# A nanobody against a helical face of indolepyruvate oxidoreductase

The site on this archaeal indolepyruvate oxidoreductase posed a mixed chemical problem. Nonpolar side chains lay exposed on helices among lysine, arginine and glutamate, next to loops and accessible backbone. A binder had to cover the oily surface while leaving nearby polar groups with water or a new partner. All structures and binding outcomes described here were computed, and none was measured.

Target sequence: MRHNSHENMEEYLNSRGGEGMKKVNILIAGVGGQGVMTIGMLLKYAAVKAGIMVGGTETRGASQREGSVNSHVRFGVLEPGEEYDERRGIHASLIPSGTADLLIGLEPMETLRNAKYVSSSGIVIMNTYEVWPVSVRAGEAEYPPIEKFVEAMKAFTPHVYTVNVNRMADEKYGGYTMAGTIMLGISFATGRIPLEIRHIEETIMERLENPEKNIDAFHFGYEEGKKMLGRGG

Starting nanobody (VHH): QVQLQESGGGLVQAGGSLRLSCAASERIVGTYIMGWYRQAPGKEREFVATILPTGKLNYADSVKGRFTISRDNAKNTVYLQMNSLKPEDTAVYYCAAIRIRENNFEIYWGQGTQVTVSS

Modelled complex:
């Protein structure tokens, strides 16, 4: 076997069932400045390089927490021998509720706000770095503890994982600049993104500042993700 | 304030069955996320099963095919049917009601009911 059983994209898609072109839905949630839009952009450009159908959009919350940002990324994965059919392509840019294969959560409350999108087989990777809304910073409210977010997320899927990519970035690179790229690497380790690593590497080289550092951060995240998910074997 | 009351726990032999019930004090079954969690001695509380307002069901891998969550909106009650019980299912089982708001969320817990599975 050239791939791990359930980590292999083909095996994952077959385990879900369904016929015809398979859709893979990735949701990235967070606040502005955490790299939500950058992660979404990298995935979309890498899909174009790979010749994989892709669509999606960004949304912003209307909450008292200004700066809420989400990126919906939808891939169309053709089965062997299947021909592209424009009529069956990705025409809805938002992920339908309950259909996300992966939720990349860069902030805990923003992760939970988007939990309704996650399928029961979906994976949630939740960054535990808190970005407090004004009411919490002013002492008028408390930010819930991380374990309460995990308990709530598990109402939607049992596959919930936590990580502090901001601490990882600070410890290895000095500051938070690489946190989003580390999270992208962890996300690839889930096996839920239908892209080859070489395409994401090429996209990083073309699109990001400090591309060598970002590639190092991506691979650091990928190796840590394999350890976290028990896939490095 | 929402109050949840579990019932149906007890001692059962391995391979046996139990049915847990959770009655809510307010008309929330069908509008809140309802779920079951469990906690064995010395372990963290873990997810068992949920039913979303839409009727969508979620299960922990360790209980799939053996446990079934259901609800009766008219009785404002949620159930957990536990079949093929194993000693590792021994725990206090908690009913939970979850409401997610724009900038906050609420989890309401019952007092728990003990399930003991003897070998």
């Amino acid at each position: 076997m050239r791939h791990n059983s359930h980590e292999n994209m083909e095996e994952y898609l077959n385990s879900r069932g369904g016929e015809g072109m398979k859709k893979v839905n990735i949701l990235i949630a967070g606040v502005g400045g955490q790299g939500v839009m950058t992660i979404g952009m990298l995935l979309k450009y890498a899909a174009v390089k790979a010749g994989i159908m892709v669509g999606g959009t960004e949304t912003r919350g209307a909450s008292q927490r200004e700066g809420s940002v989400n990126s919906h990324v939808r891939f169309g994965v053709l089965e062997p021998g299947e021909e592209y059919d424009e009529r069956r392509g990705i025409h809805a840019s938002l992920i339908p509720s309950g259909t996300a294969d992966l939720l990349i959560g860069l902030e805990p409350m923003e992760t939970l706000r988007n939990a309704k999108y996650v399928s029961s087989s979906g994976i949630v990777i939740m960054n535990t770095y808190e970005v407090w809304p004004v009411s919490v910073r002013a002492g008028e409210a408390e930010y819930p503890p991380i374990e309460k977010f995990v308990e709530a997320m598990k109402a939607f899927t049992p596959h919930v994982y936590t990580v502090n990519v901001n601490r990882m970035a600070d410890e290895k690179y000095g500051g938070y600049t690489m946190a989003g790229t580390i999270m992208l690497g962890i996300s690839f380790a889930t096996g839920r993104i239908p892209l080859e690593i070489r395409h994401i590497e090429e996209t990083i080289m073309e699109r990001l500042e400090n591309p060598e550092k970002n590639i190092d951060a991506f691979h650091f995240g990928y190796e840590e993700g394999k350890k976290m998910l028990g896939r490095g074997g | 304030q929402v109050q949840l009351q579990e019932s149906g726990g007890g001692l059962v032999q391995a391979g046996g069955s139990l049915r847990l019930s959770c009655a809510a004090s307010e008309r929330i079954v069908g509008t809140y996320i309802m779920g079951w969690y469990r906690q064995a001695p010395g372990k963290e509380r873990e997810f068992v099963a949920t039913i979303l307002p839409t009727g969508k069901l979620n299960y922990a891998d360790s209980v799939k095919g053996r446990f079934t969550i259901s609800r009766d909106n008219a009785k404002n009650t949620v159930y957990l049917q536990m079949n093929s019980l194993k000693p590792e299912d021994t725990a206090v089982y908690y009913c939970a009601a979850i409401r997610i708001r724009e900038n906050n969320f609420e989890i309401y817990w019952g007092q728990g009911t003990q399930v003991t599975v003897s070998s």

Residues are numbered sequentially along each chain, without an antibody numbering scheme. In the starting model, the binder's CDR3 loop lay across target Leu112, Arg113 and Phe149, while CDR2 gathered around target Ala155 and Phe156. Each candidate was made from the best design so far, called the reference, and compared with it.

## The CDR3 hydrophobic patch and the CDR2 edge

In the candidate with phenylalanine in place of Asn104 and tyrosine in place of Phe105, predicted recognition of the target was poorer. Phe105 had rested in a largely nonpolar patch formed by target Met109, Leu112, Pro144, Lys148, Phe149 and Ala152, whose edge Asn104 only grazed. No reliable pose emerged. An added hydroxyl or a second ring may have been hard to accommodate there.

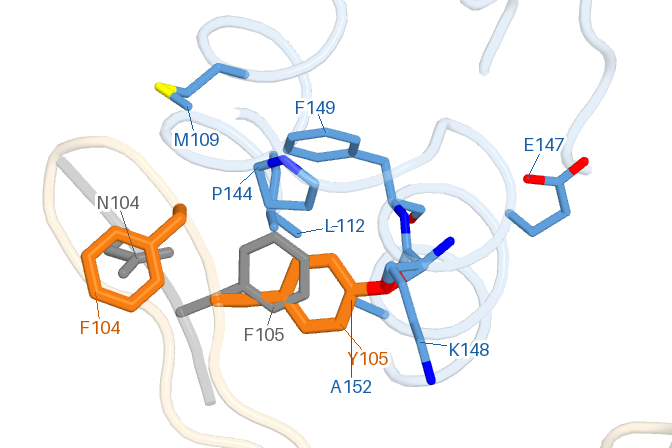
Tyrosine in place of Phe105 and phenylalanine in place of Asn104 near target Met109, Leu112 and Phe149, with old side chains gray, new ones orange and target residues blue. The close-ups each come from a single predicted structure, whose polar contacts are dashed; only those that persist from model to model count as bonds in the text.

The form with arginine in place of Lys56, aspartate in place of Asn58 and arginine in place of Glu102 was predicted to perform worse than the reference. The original side chains had hydrogen-bonded to the target backbone at Gly98, Ala155 and Ser63, respectively. This candidate could not be placed with confidence, so the loss could not be traced to any one mutation.

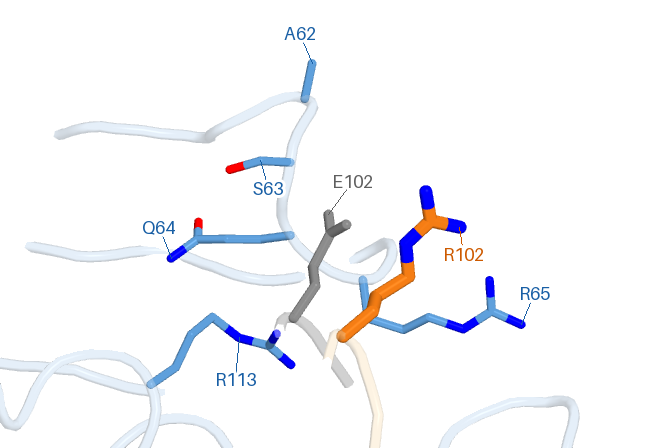
Arginine in place of Glu102, near target Ser63, Gln64 and Arg113.

The binder was next changed only by aspartate in place of Asn58 and arginine in place of Glu102, and modelled binding was impaired. Again no dependable pose formed, so Arg56 was not needed for the loss. Aspartate lacks asparagine's hydrogen-bond donor, which may have mattered beside the backbone of target Ala155.

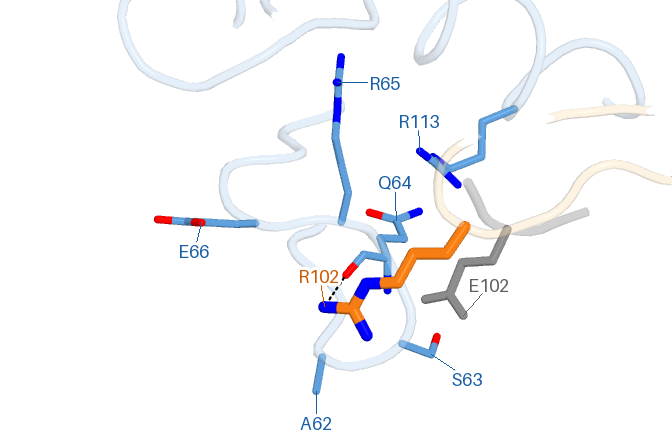
Arginine in place of Glu102, beside target Ala62 through Glu66 and Arg113.

With glutamate in place of Thr50, isoleucine in place of Leu52 and arginine in place of Ile100, predicted affinity fell. Thr50 had hydrogen-bonded to the backbone of target Ala155, Leu52 had leaned on target Phe156, and Ile100 had touched both that ring and target Leu112. The new pose was uncertain. Stripping water from charged groups in this nonpolar setting was a plausible cost.

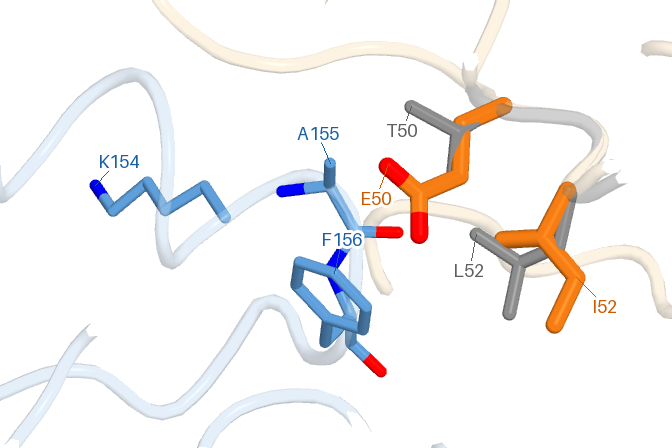
Glutamate in place of Thr50 and isoleucine in place of Leu52, overlaid on the reference pose near target Lys154, Ala155 and Phe156.

In the candidate with serine in place of Gly30, leucine in place of Arg101 and arginine in place of Glu102, computed recognition was about the same, and the reference was kept. Position 30 in CDR1 had no lasting contact either way, and Leu101 merely brushed target Arg113. Arg102 traded glutamate's contacts with target Ser63 for packing against Gln64, while its backbone kept the hydrogen bond to target Arg113. This tolerance made Asp58 the likelier cause of the earlier losses involving Arg102.

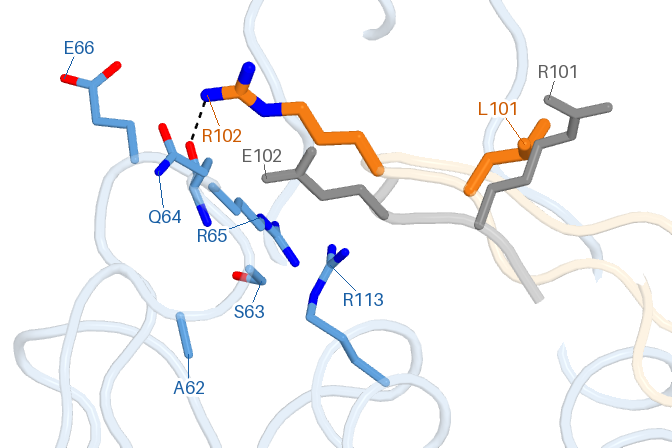
Arginine in place of Glu102 and leucine in place of Arg101, near target Ser63, Gln64 and Arg113.

The form with glutamine in place of Thr50 and isoleucine in place of Phe105 performed worse than the reference in the prediction. It gave no trustworthy pose. Glutamine may have been too long to reproduce threonine's bond to target Ala155, although the simultaneous loss of the ring from the hydrophobic patch left the cause open.

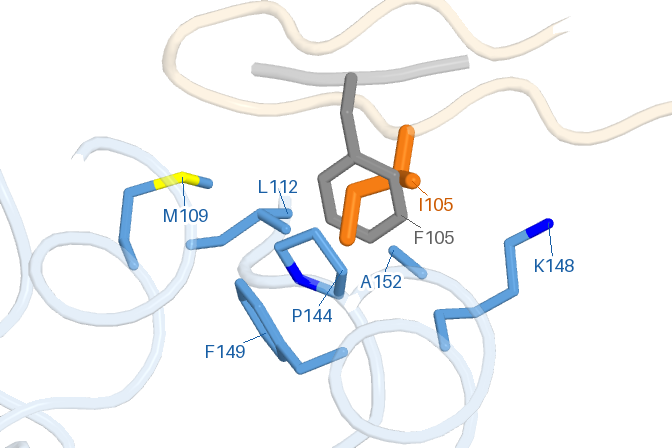
Isoleucine in place of Phe105, among target Leu112, Pro144, Phe149 and Ala152.

## The backbone around target Phe156 and the neighbouring helices

The binder was changed by arginine in place of Lys56 and proline in place of Glu102. A large enhancement of predicted binding followed, and this candidate became the reference. Lys56 had bonded to the backbone of target Gly98, whereas Arg56 reached the backbone of target Val118 and Phe156 and lay against Ser119. Arginine's broad guanidinium group is well suited to bridging carbonyls.

Pro102 gave up the contacts with target Ser63 but retained the backbone hydrogen bond to target Arg113, and its ring may have stiffened CDR3. Because the mutations arrived together, neither could be given the credit alone.

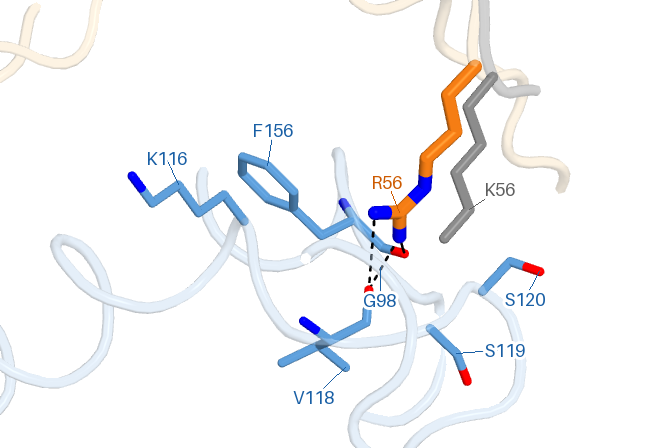
Arginine in place of Lys56, near target Gly98, Val118, Ser119 and Phe156.

With arginine in place of Asn58 and valine in place of Phe105, computed affinity fell sharply. Position 58 exchanged its hydrogen bond to target Ala155 for bonds to the backbone of target Val118 and Phe156. These were the partners of Arg56 in the reference, so the arginines may have competed. Val105 kept most of the hydrophobic patch, but both it and binder Ile107 lost touch with target Ala152.

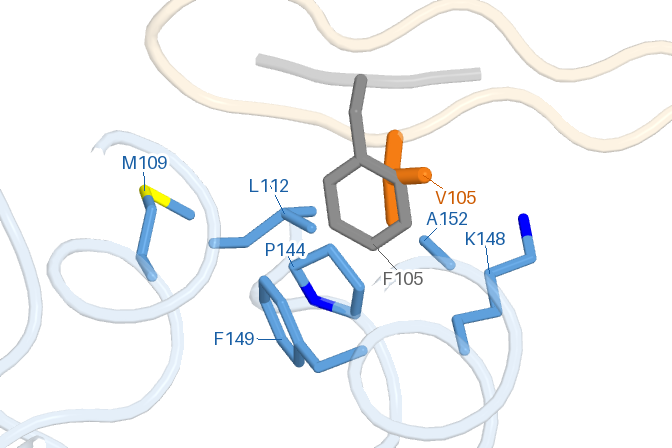
Valine in place of Phe105, among target Leu112, Pro144, Phe149 and Ala152.

In the candidate with phenylalanine in place of Ile33, leucine in place of Asn58 and tyrosine in place of Ile98, predicted recognition was much poorer. Ile33 in CDR1 had rested on target Phe156, and Ile98 had skimmed target Ala152 and Ala155. No convincing pose remained. The larger rings may have crowded this helix, and leucine's side chain could not supply the hydrogen bond to target Ala155.

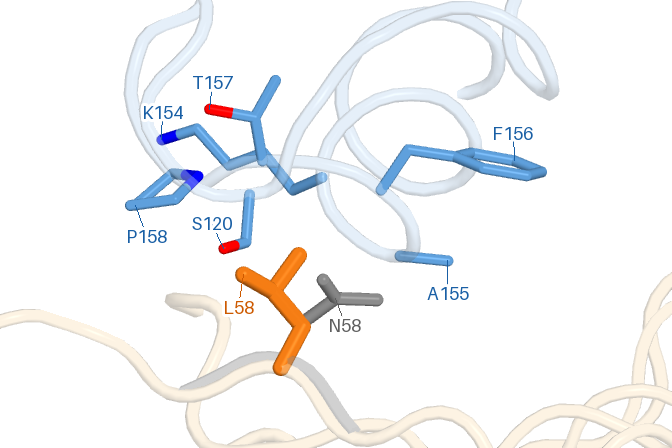
Leucine in place of Asn58, overlaid on the reference pose near target Ser120, Ala155 and Phe156.

The form with methionine in place of Ile98 and leucine in place of Phe105 was predicted to perform far worse than the reference. Met98 settled against target Ala152, while binder Ile107 lost that contact. Leu105 still met target Leu112, Lys148 and Ala152 but no longer reached Pro144 or Phe149. Incomplete coverage of the patch may have mattered, even though both mutations kept the surface hydrophobic.

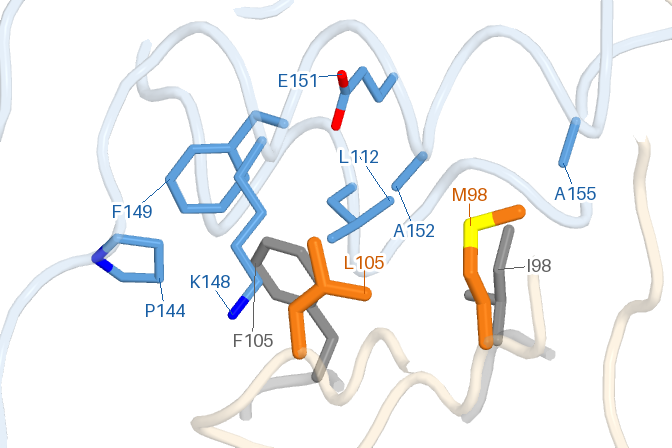
Leucine in place of Phe105 and methionine in place of Ile98, near target Pro144, Phe149 and Ala152.

Arginine in place of Pro102, together with valine in place of Phe105, had essentially no net effect on modelled binding, and neither was carried forward. Arg102 preserved the backbone bond to target Arg113. Val105 held target Leu112, Pro144, Lys148 and Phe149, although it and binder Ile107 again let go of target Ala152. Neither the proline nor the aromatic ring appeared essential, which cast suspicion on Arg58 in its earlier pairing with Val105.

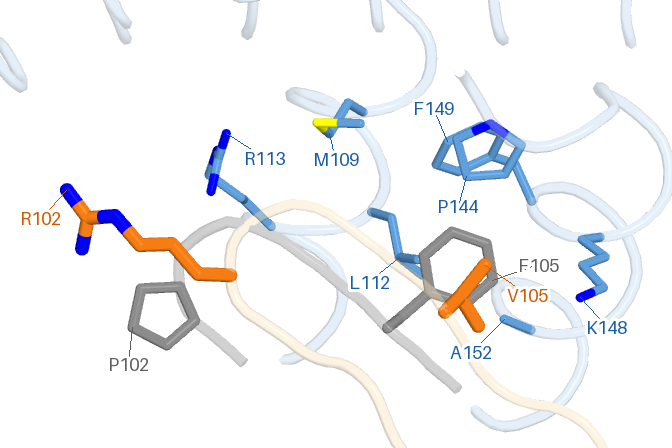
Valine in place of Phe105 and arginine in place of Pro102, near target Leu112, Arg113 and Phe149.

With leucine in place of Tyr59, aspartate in place of Asn103 and lysine in place of Phe105, expected affinity dropped steeply. Tyr59 had only glanced off target Pro158, and Asn103 had hydrogen-bonded to target Arg113. A lysine charge facing target Leu112 and Phe149 seemed the likeliest liability, but there was no reliable pose in which to check this.

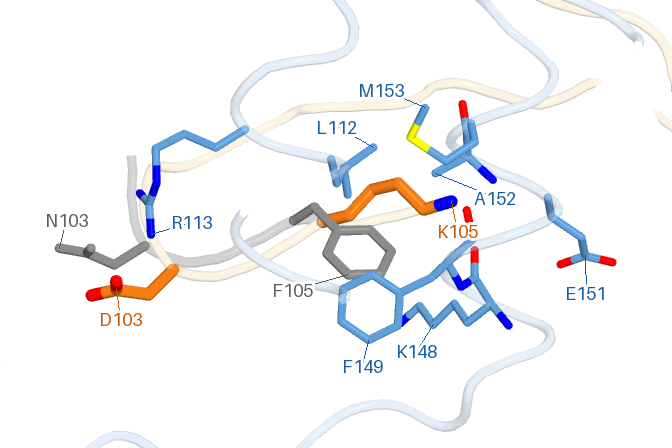
Lysine in place of Phe105 and aspartate in place of Asn103, overlaid on the reference pose near target Leu112, Arg113 and Phe149.

In the candidate with isoleucine in place of Leu57, arginine in place of Asn58 and valine in place of Phe105, predicted recognition was better, and it became the reference. Where Asn58 had engaged target Ala155 and Phe156, Arg58 now bonded to the backbone of target Lys154 and lay along Thr157 and Pro158. Val105 covered target Leu112, Pro144, Lys148 and Phe149. Binder Asn103 gained packing against target Met109 and Pro133, as did binder Ile107 against target Glu151. In the binder's framework, Tyr37 lost its bond to target Glu151, and Phe47 left target Lys154 and Pro158.

Only Ile57 separated this candidate from the much poorer one carrying Arg58 and Val105. Its own contacts did not explain the difference: leucine had brushed target Ser120, and isoleucine touched nothing consistently. The beta-branched side chain may have shifted CDR2 enough to steer Arg58 away from the partners of Arg56.

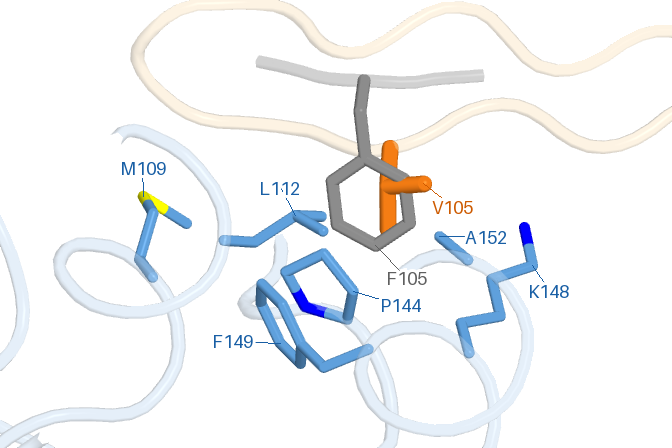
Valine in place of Phe105, beside target Leu112, Pro144, Lys148 and Phe149.

## The helix end at target Lys154 and the CDR3 contact surface

The form with glutamate in place of Arg58, valine in place of Asn103 and leucine in place of Ile107 was computed to perform far worse than the reference. It had no dependable pose. Glutamate could not donate arginine's hydrogen bond to the backbone of target Lys154. The CDR3 mutations may also have disturbed packing against target Met109, Pro133, Lys148 and Glu151.

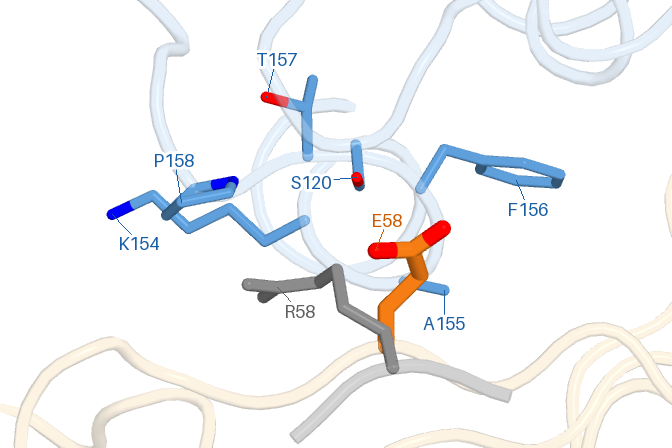
Glutamate in place of Arg58, near target Lys154, Thr157 and Pro158.

The binder was changed by arginine in place of Ile100 and alanine in place of Val105, and predicted binding was severely impaired. Ile100 had spanned target Leu112 and Phe156, with Val105 on the adjoining patch. The pose was unresolved, but a charge at one position and too little side chain at the other could each have undermined this nonpolar surface.

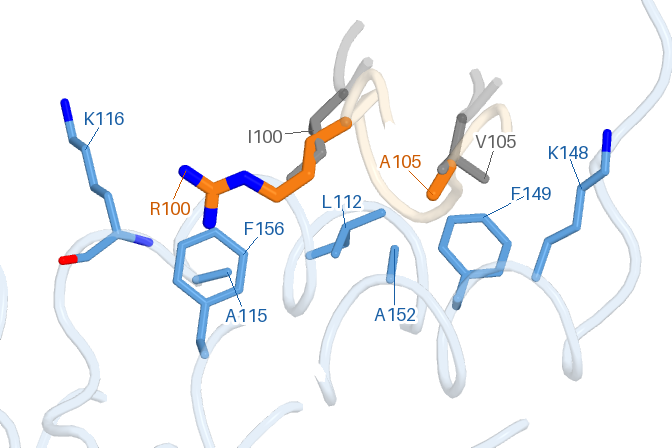
Alanine in place of Val105 and arginine in place of Ile100, overlaid on the reference pose near target Leu112, Phe149 and Phe156.

With phenylalanine in place of Ile100, leucine in place of Pro102 and tyrosine in place of Val105, modelled affinity fell a long way. Pro102 had touched target Gln64 and bonded through its backbone to target Arg113, while Ile100 and Val105 shared target Leu112. No credible pose was found. The aromatic side chains may have overfilled the interface, and tyrosine at 105 had accompanied a loss before, though it was never tried alone.

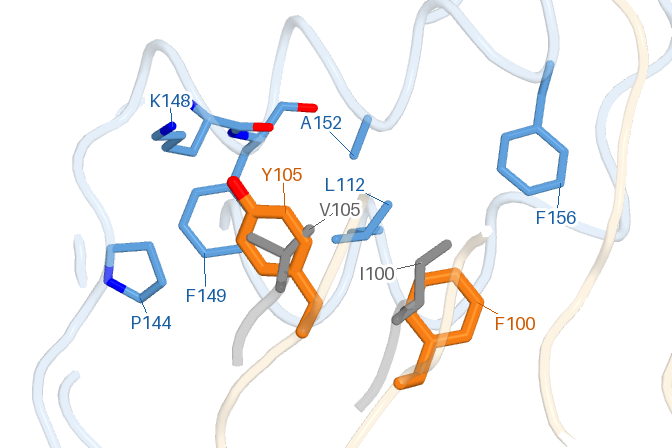
Tyrosine in place of Val105 and phenylalanine in place of Ile100, near target Leu112, Phe149 and Phe156.

## The whole interface

The best design overall carried Arg56, Ile57, Arg58, Pro102 and Val105. It was predicted to bind far better than the starting nanobody, and its interface was modelled with confidence.

Final sequence: QVQLQESGGGLVQAGGSLRLSCAASERIVGTYIMGWYRQAPGKEREFVATILPTGRIRYADSVKGRFTISRDNAKNTVYLQMNSLKPEDTAVYYCAAIRIRPNNVEIYWGQGTQVTVSS

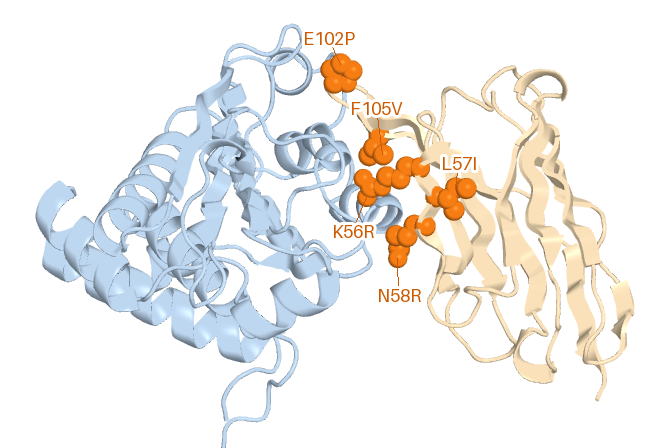
The final complex, with the target pale blue, the binder pale orange and the side chains that differ from the start as orange spheres.

The predictions favored nonpolar coverage of the target's helices, edged by hydrogen bonds to its backbone. Binder Ile33, Leu52 and Ile100 supplied aliphatic packing around target Phe156, with binder Ile98 and Ile107 along the same helix. Position 105 suited phenylalanine or valine, both of which reached target Leu112, Pro144 and Phe149. CDR2 did best with hydrogen-bond donors: a short threonine at 50, arginine at 56, and at 58 either asparagine or, alongside Ile57, arginine. Position 102 was more permissive, probably because it held target Arg113 through its backbone.

The predictions disfavored candidates with an acid at 58, a longer side chain at 50, a charge at 100 or 105, or tyrosine, leucine or alanine at 105. Those with new aromatic rings at 33, 98 or 100 also fared poorly. All of these warnings came from combined mutations, and the case of Ile57 showed that a neighbour with no lasting target contact could reverse a predicted outcome.